# Mutating a nanobody against Naegleria Enhancer of rudimentary homolog

The target is Enhancer of rudimentary homolog, from Naegleria.

Target sequence: MSKGHSILLVQFEKSAQSRTYFDYESVSEMADGVCKLFERSLKKINSSKSKVQYSVADLHDWIDRLTDITCLTFKDAAYIPHDRDWIKKTVYNHLKKTVEKANKSNNNNN

Starting nanobody, numbered sequentially rather than by an antibody scheme: EVQLVESGGGVVQPGGSLRLSCVASRINFKYALLAWYRQTPGNQRDWLATIDYEDDTKYADSVKGRFTVSRDNAKNTVYLQMNSLRPEDTALYYCRDLFLGYWGQGTLVTVSS

Predicted structure:
């Protein structure tokens, strides 16, 4: 249907009851979604609106602790499955592009 | 608090080489996105090179082919190898953690002619 439409399948805990899915209009939105899920988990730990910052390493460690995570992306009339390592790299590259655009100078930052 | 400490600057003749180091502390260095910049008097800081956790590198056109960025995770260190130095390379050189926004204090490179 729409190019880049993505379905994120997640199992947060060992219990199958923790299985759920999220859908996004693009891979970029899926990457943002993963970051927001992590940020939500941090908010539960730091219930008093803390100023706790996190690193990309913290995000990757959190993804590794999930019981299961898979992303299906729509391309060429089919959904293509992607594993945890692809998701980690995709989220990293999304954050990298965001930071590179935010820190732009008169020079090329590609 | 995160600290980035550059070293290896000095005075060198045109055509010479220098290797700059930047030691990072109190960050998870493995996944850091690290960059080198330089600044001449009266000008903005210019981006030179970036290296990510998979050693994927990017360079500014002005230094491509002459400068090489690399990293050593065991030493929490990022390097800038500078070859074929020119007088216009004279500047204060900074390393930066792009994700966290921290800057080092800088190390001075003077290419005297």
């Amino acid at each position: 249907m729409s190019k880049g439409h993505s379905i994120l399948l997640v199992q947060f805990e060992k219990s199958a009851q923790s299985r759920t899915y999220f859908d996004y209009e693009s891979v970029s939105e899926m990457a943002d979604g993963v970051c927001k899920l992590f940020e939500r988990s941090l908010k539960k730990i730091n219930s008093s609106k803390s100023k706790v910052q996190y690193s990309v390493a913290d995000l990757h460690d959190w993804i590794d602790r999930l019981t299961d995570i898979t992303c299906l992306t729509f391309k060429d009339a089919a959904y293509i499955p992607h594993d945890r390592d692809w998701i980690k790299k995709t989220v990293y590259n999304h954050l990298k592009k965001t930071v590179e655009k935010a820190n732009k100078s008169n020079n090329n930052n590609n | 608090e995160v600290q980035l400490v550059e070293s290896g600057g000095g005075v060198v003749q045109p055509g010479g080489s220098l290797r700059l180091s930047c030691v990072a502390s109190r960050i998870n260095f493995k996944y850091a996105l690290l960059a080198w910049y330089r600044q001449t008097p009266g000008n903005q800081r210019d981006w030179l090179a970036t290296i990510d956790y998979e050693d994927d590198t990017k360079y500014a056109d002005s230094v491509k082919g002459r400068f090489t960025v690399s990293r050593d995770n065991a030493k929490n260190t990022v390097y800038l190898q500078m070859n074929s130095l020119r007088p216009e390379d004279t500047a204060l050189y900074y390393c930066r953690d792009l994700f966290l926004g921290y800057w080092g204090q800088g190390t001075l490179v003077t290419v005297s002619s």

All structures and binding outcomes here are predictions from modeled complexes, not measurements.

## 1. N28→S

Binder N28, in CDR1, rests against target A57. The change to serine probably makes a better binder, and this variant becomes the current lead. S28 only grazes A57, while binder Y102 gains a hydrogen bond to target Q53. A smaller side chain may let the loops settle differently.

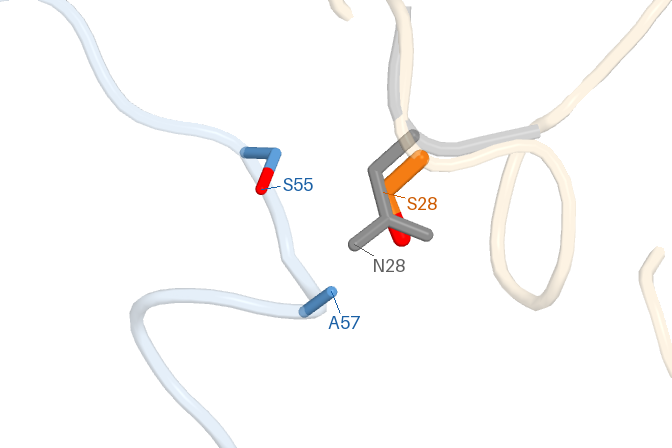
N28→S near target S55 and A57, with the old side chain gray, the new one orange and target residues blue. In every panel, a dashed line is a polar contact in that particular model; the text counts only contacts that most of the models share.

## 2. F99→S and L100→F

In CDR3, binder F99 nestles among target V56, Y92, L95, K96 and V99, while L100 meets target Q53. With these mutations, the binder is predicted to hold the target far less firmly. No reliable pose emerges; serine probably cannot cover the nonpolar patch beneath the phenyl ring.

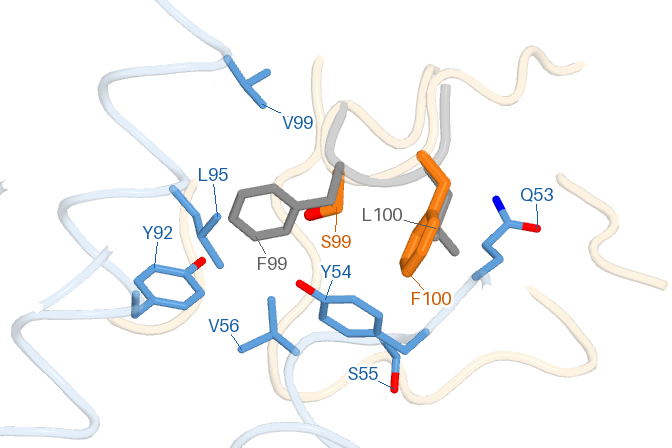
F99→S and L100→F, overlaid on the earlier pose near target Q53, V56 and Y92.

## 3. Y31→G and G101→R

Binder Y31 contacts target V56, A57 and H60 and makes a backbone hydrogen bond to Y92; binder G101 has no steady partner. Built from the current lead, this variant is the weaker predicted binder. G31 only brushes target V56 and Y92, and R101 grazes target N106. Binder A32 gains a backbone bond to Y92, but D56 loses its salt bridge to target K96. Lost tyrosine packing is a plausible cause.

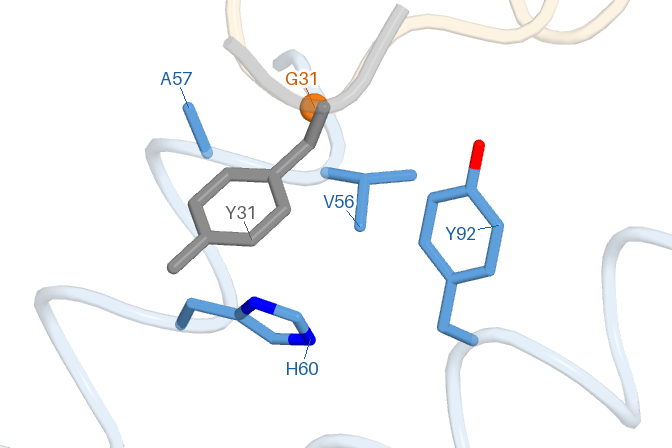
Y31→G beside target V56, A57, H60 and Y92.

## 4. Y53→Q and L98→F

Binder Y53, in CDR2, lies against target Y92 with a backbone hydrogen bond, and L98, in CDR3, touches target V99. If both mutate, the complex is expected to form less readily. The glutamine keeps those contacts, F98 additionally reaches target N103, and binder A32 bonds to Y92, although Y102 loses its bond to target Q53. These contacts do not clearly explain the decline.

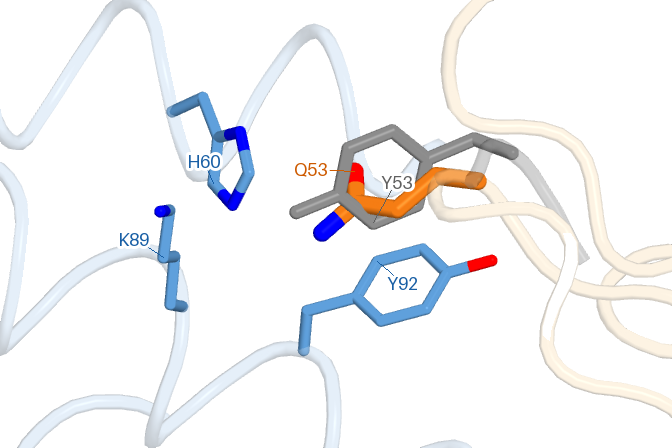
Y53→Q beside target H60, K89 and Y92.

## 5. Y102→K

Binder Y102, at the end of CDR3, hydrogen-bonds to target Q53. Lysine here is predicted to be a neutral change, so the current lead stays. K102 finds no steady partner, which suggests the bond contributes little.

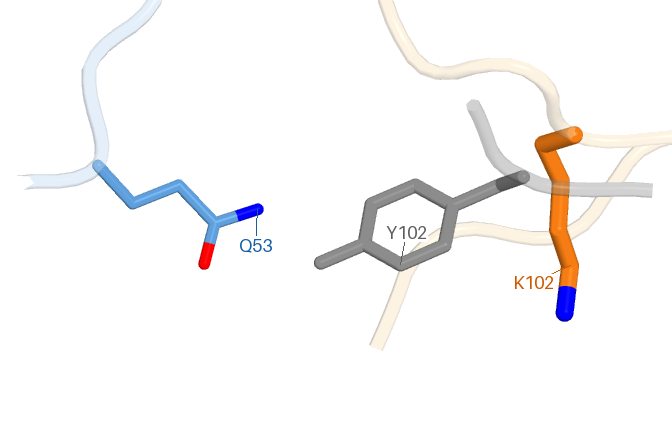
Y102→K near target Q53.

## 6. L33→A and D52→R

Binder L33, in CDR1, leans on target K96. Binder D52, in CDR2, forms a salt bridge with that lysine and touches target Y92. With both mutations, the modeled hold is far weaker. No dependable pose appears, but arginine would likely repel the lysine that aspartate attracts.

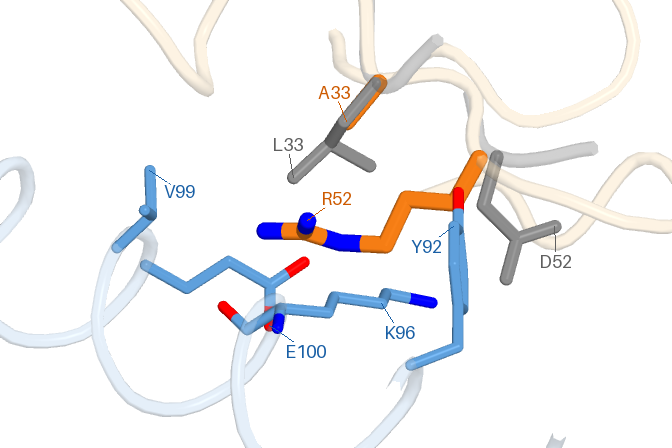
D52→R and L33→A, overlaid on the earlier pose near target Y92 and K96.

## 7. Y102→R

This variant again replaces the binder tyrosine that bonds to target Q53. It is predicted to be neither stronger nor weaker than the current lead, which stays. Like lysine, arginine makes no lasting contact, so the position appears tolerant.

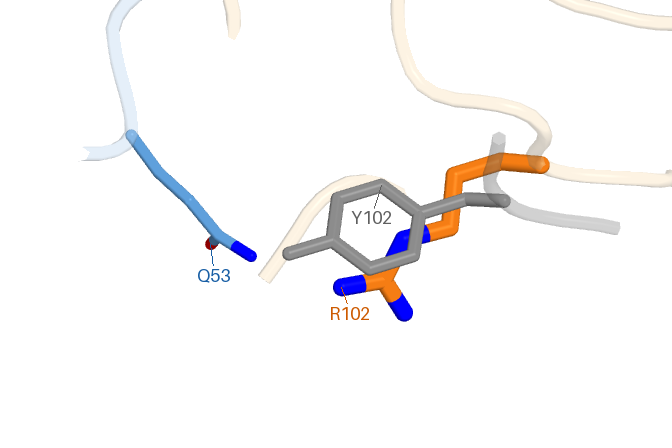
Y102→R near target Q53.

## 8. Y31→R and Y102→R

Binder Y31 touches target V56, A57, H60 and Y92, and Y102 bonds to target Q53. If both become arginine, the complex is predicted to form more readily, making this the current lead.

R31 retains the V56 and A57 packing and the backbone bond to Y92, and it hydrogen-bonds to H60. Binder A32 also bonds to Y92, while R102 has no steady contact. Since Y102→R alone is neutral, R31 probably supplies the gain: its long stem and polar tip seem to outweigh the nearby positive charge of target K88.

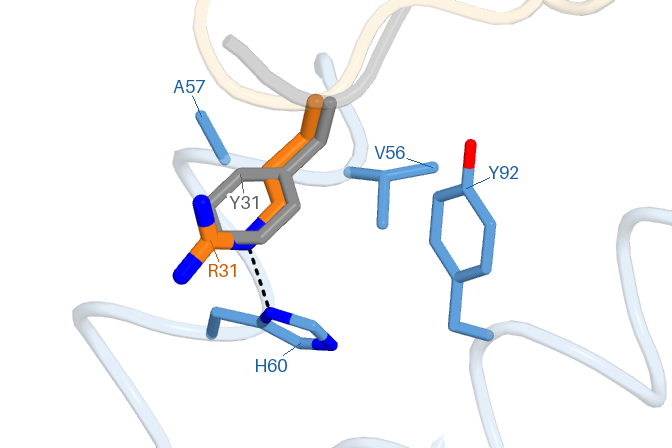
Y31→R beside target V56, A57, H60 and Y92.

## 9. Y53→Q and F99→K

Binder Y53 touches target Y92, and F99 covers the adjoining nonpolar patch. The prediction for this pair is a far worse binder. It has no trustworthy pose, though burying lysine's charge among nonpolar groups would probably be costly.

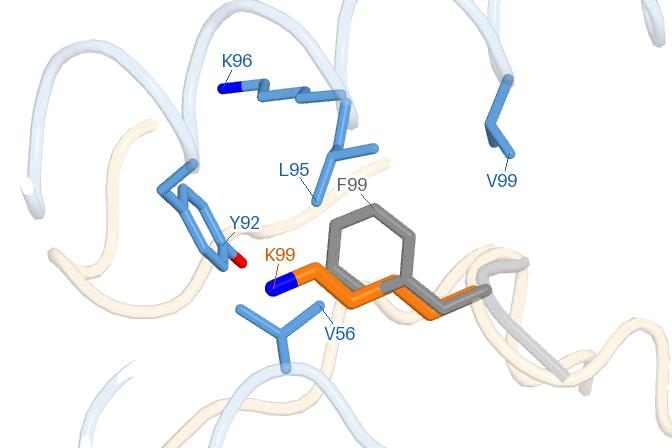
F99→K, overlaid on the earlier pose near target V56, Y92 and L95.

## 10. R96→Y and L100→Q

In CDR3, binder R96 grazes target N103 and N108, and L100 grazes target Y54. With these mutations, the binder is expected to hold more firmly, and both enter the current lead. Y96 brushes N103, Q100 lightly meets target Q53, Y54 and S55, and binder framework residue Q44 gains contact with target N110. Glutamine may suit this polar edge, but such light contacts leave the cause uncertain.

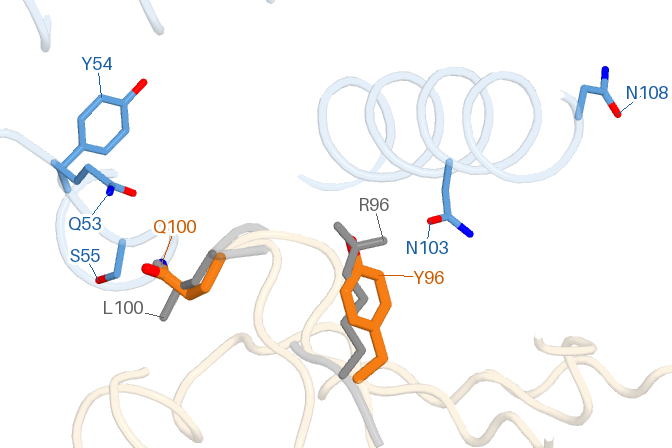
R96→Y and L100→Q near target Q53, Y54, S55, N103 and N108.

## 11. L33→Y and F99→Y

Binder L33 rests on target K96, beside the patch that binder F99 fills. The double-tyrosine variant is computed to bind more weakly than the current lead.

The pose shifts. Y33 contacts target Y92, K96 and E100, while Y99 moves toward target A57 and H60, leaving L95, K96 and V99. Binder Y37 and W47 gain packing against target N103, but K30 loses its salt bridge to target D61, and R31 leaves target V56 and A57. The new contacts apparently fail to repay those displaced.

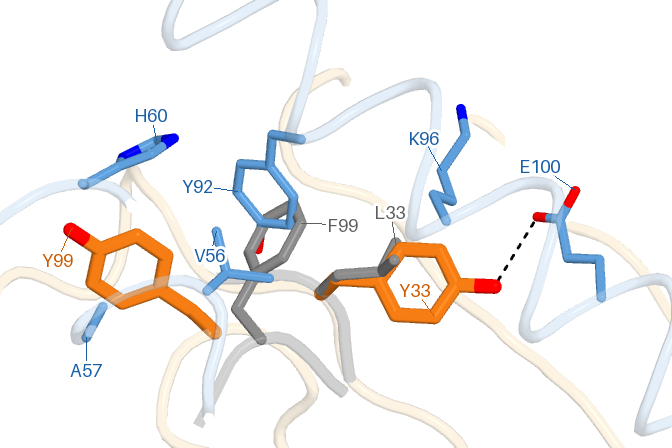
F99→Y and L33→Y near target V56, Y92 and E100, with the old binder overlaid on the new pose.

## 12. Y53→R and F99→Y

Binder Y53 and F99 both lie against target Y92. If they mutate this way, the complex is expected to form far less readily. No convincing pose results. The added hydroxyl may suit the nonpolar patch poorly, and arginine may be unwelcome near the target's lysines.

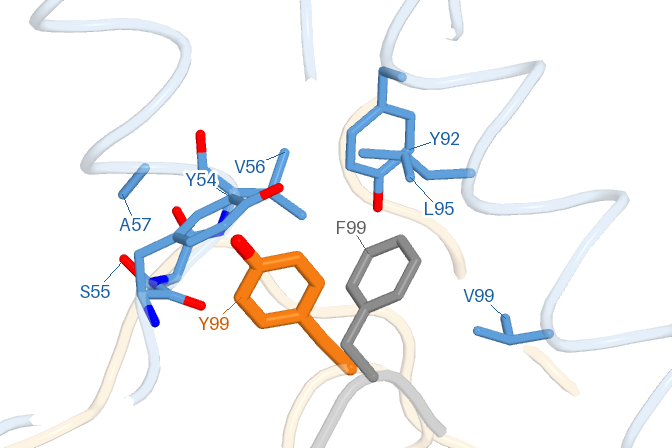
F99→Y, overlaid on the earlier pose near target V56, Y92 and L95.

## 13. L33→F and D56→L

Binder L33 and D56 both engage target K96, through packing and a salt bridge respectively. Replacing them probably makes a far worse binder. The model cannot place it reliably, but leucine cannot pair with a charge, and phenylalanine may crowd the lysine.

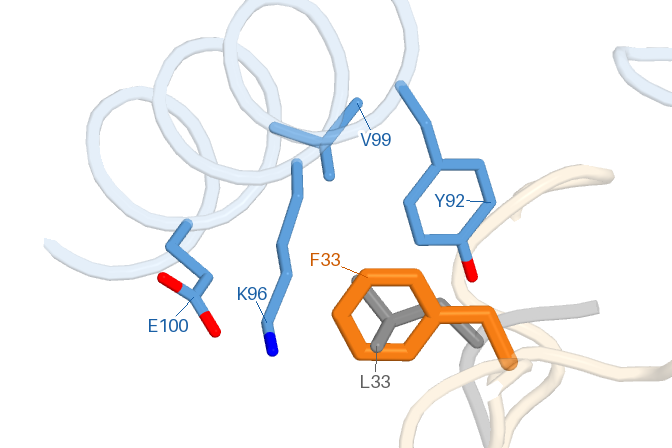
L33→F, overlaid on the earlier pose near target K96 and E100.

## 14. A32→M and F99→Q

Binder A32 makes a backbone bond to target Y92, part of the patch under binder F99. With both replaced, the predicted grip is much looser. The pose is unresolved; glutamine likely covers the patch poorly, and methionine may be too bulky.

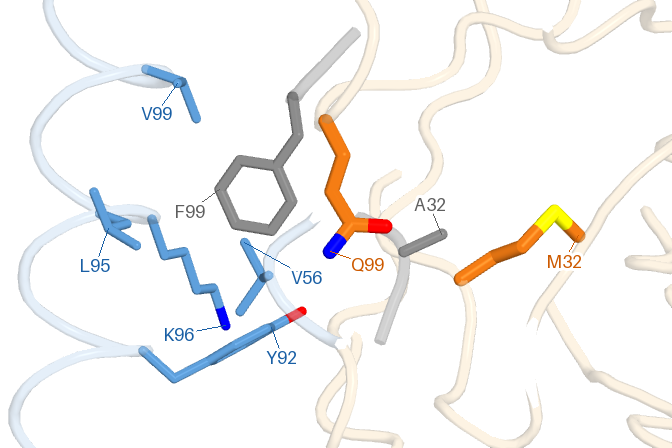
F99→Q and A32→M, overlaid on the earlier pose near target V56, Y92 and L95.

## 15. L33→S and F99→W

Binder L33 and F99 share contact with target K96. This variant is a far weaker predicted binder than the current lead. Without a credible pose, the reasons are tentative: tryptophan may be too large, while serine offers little nonpolar surface.

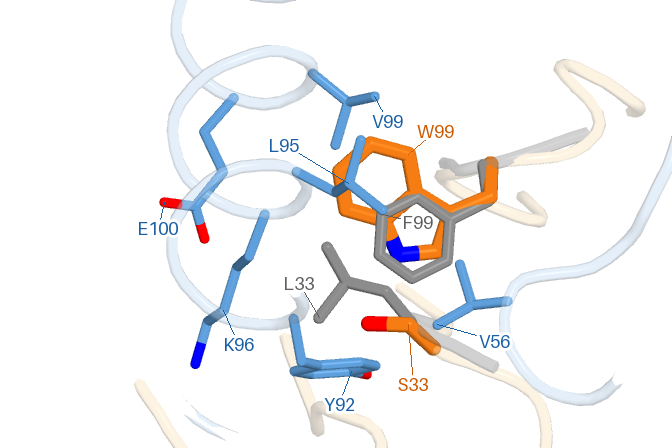
F99→W and L33→S, overlaid on the earlier pose near target Y92, K96 and V99.

## 16. Y53→D and Q100→N

Binder Y53 lies against target Y92, while Q100 skims target Q53, Y54 and S55. If both are shortened, the complex is predicted to form much less readily. No clear pose emerges. Because Q100 touches so lightly, losing the aromatic ring seems the likelier cause.

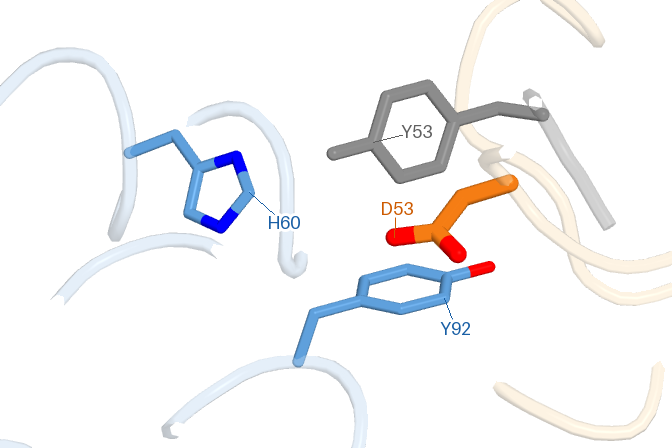
Y53→D, overlaid on the earlier pose near target H60 and Y92.

## 17. D52→T and E54→Y

Binder D52 and E54 form salt bridges with target K96 and K89 respectively. Removing both acids is predicted to give a far worse binder. The new side chains still touch those lysines and target Y92, but the pose shifts. Binder K30, R31 and D56 also lose their bonds to target D61, H60 and K96 respectively. Packing apparently cannot replace charge pairing here.

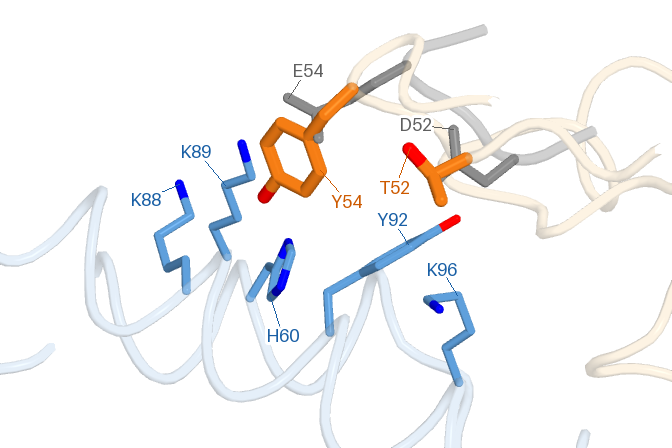
E54→Y and D52→T beside target K89, Y92 and K96.

## 18. R31→S

Binder R31 lies along target V56 and A57 and bonds to H60 and Y92. With serine, the binder is expected to hold less firmly. S31 keeps the packing and the H60 bond but loses the backbone bond to Y92, while binder Y53 gains one. The contacts change little, but this result and the glycine variant suggest that a longer side chain helps.

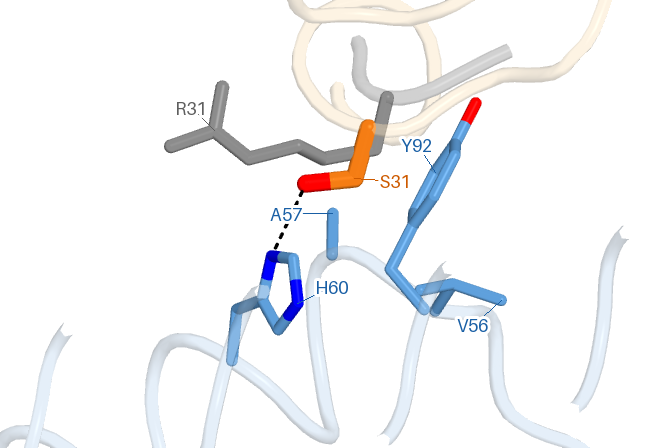
R31→S beside target V56, A57, H60 and Y92.

## 19. L33→F and Y96→P

Binder L33 contacts target K96, and binder Y96 brushes target N103. Against the current lead, this variant is modeled as much the weaker binder. Its pose is uncertain; phenylalanine may crowd the interface, and proline may distort the base of CDR3.

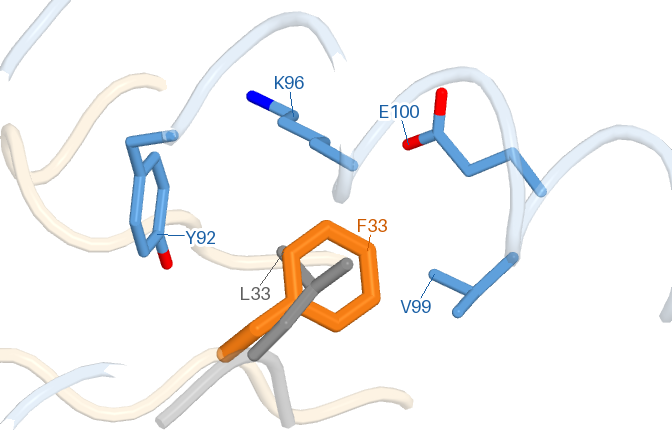
L33→F, overlaid on the earlier pose near target Y92, K96 and V99.

## What this target wants from a binder

Variant 10 is the best design, carrying N28→S, Y31→R, R96→Y, L100→Q and Y102→R. It is predicted to bind far better than the starting nanobody, with moderate confidence in the modeled interface.

Final sequence: EVQLVESGGGVVQPGGSLRLSCVASRISFKRALLAWYRQTPGNQRDWLATIDYEDDTKYADSVKGRFTVSRDNAKNTVYLQMNSLRPEDTALYYCYDLFQGRWGQGTLVTVSS

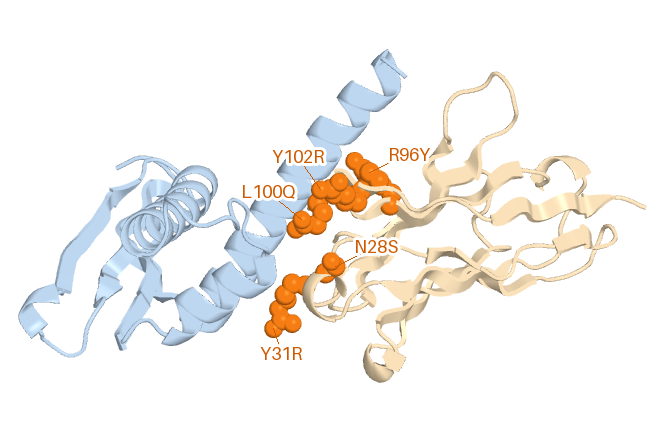
The final complex, with the target pale blue, the binder pale orange and side chains changed from the start as orange spheres.

The predictions favor a nonpolar center: binder F99 against target V56, Y92, L95, K96 and V99, supported by leucine at binder position 33 and tyrosine at 53. Every variant altering these positions fares worse, although each carries a second mutation that may share the blame.

Around that center, they favor complementary charges. Binder D52 and D56 pair with target K96, E54 with target K89, K58 with target E100, and K30 with target D61. At binder position 31, arginine does best among the residues tried, combining length with hydrogen bonding. The binder's edges allow more freedom: serine helps at 28, Y96 and Q100 help as a pair, and 102 accepts tyrosine, lysine or arginine.

The predictions argue against removing the CDR2 acids, shrinking position 31, or changing the size or polarity of the central side chains, even when doing so adds contacts.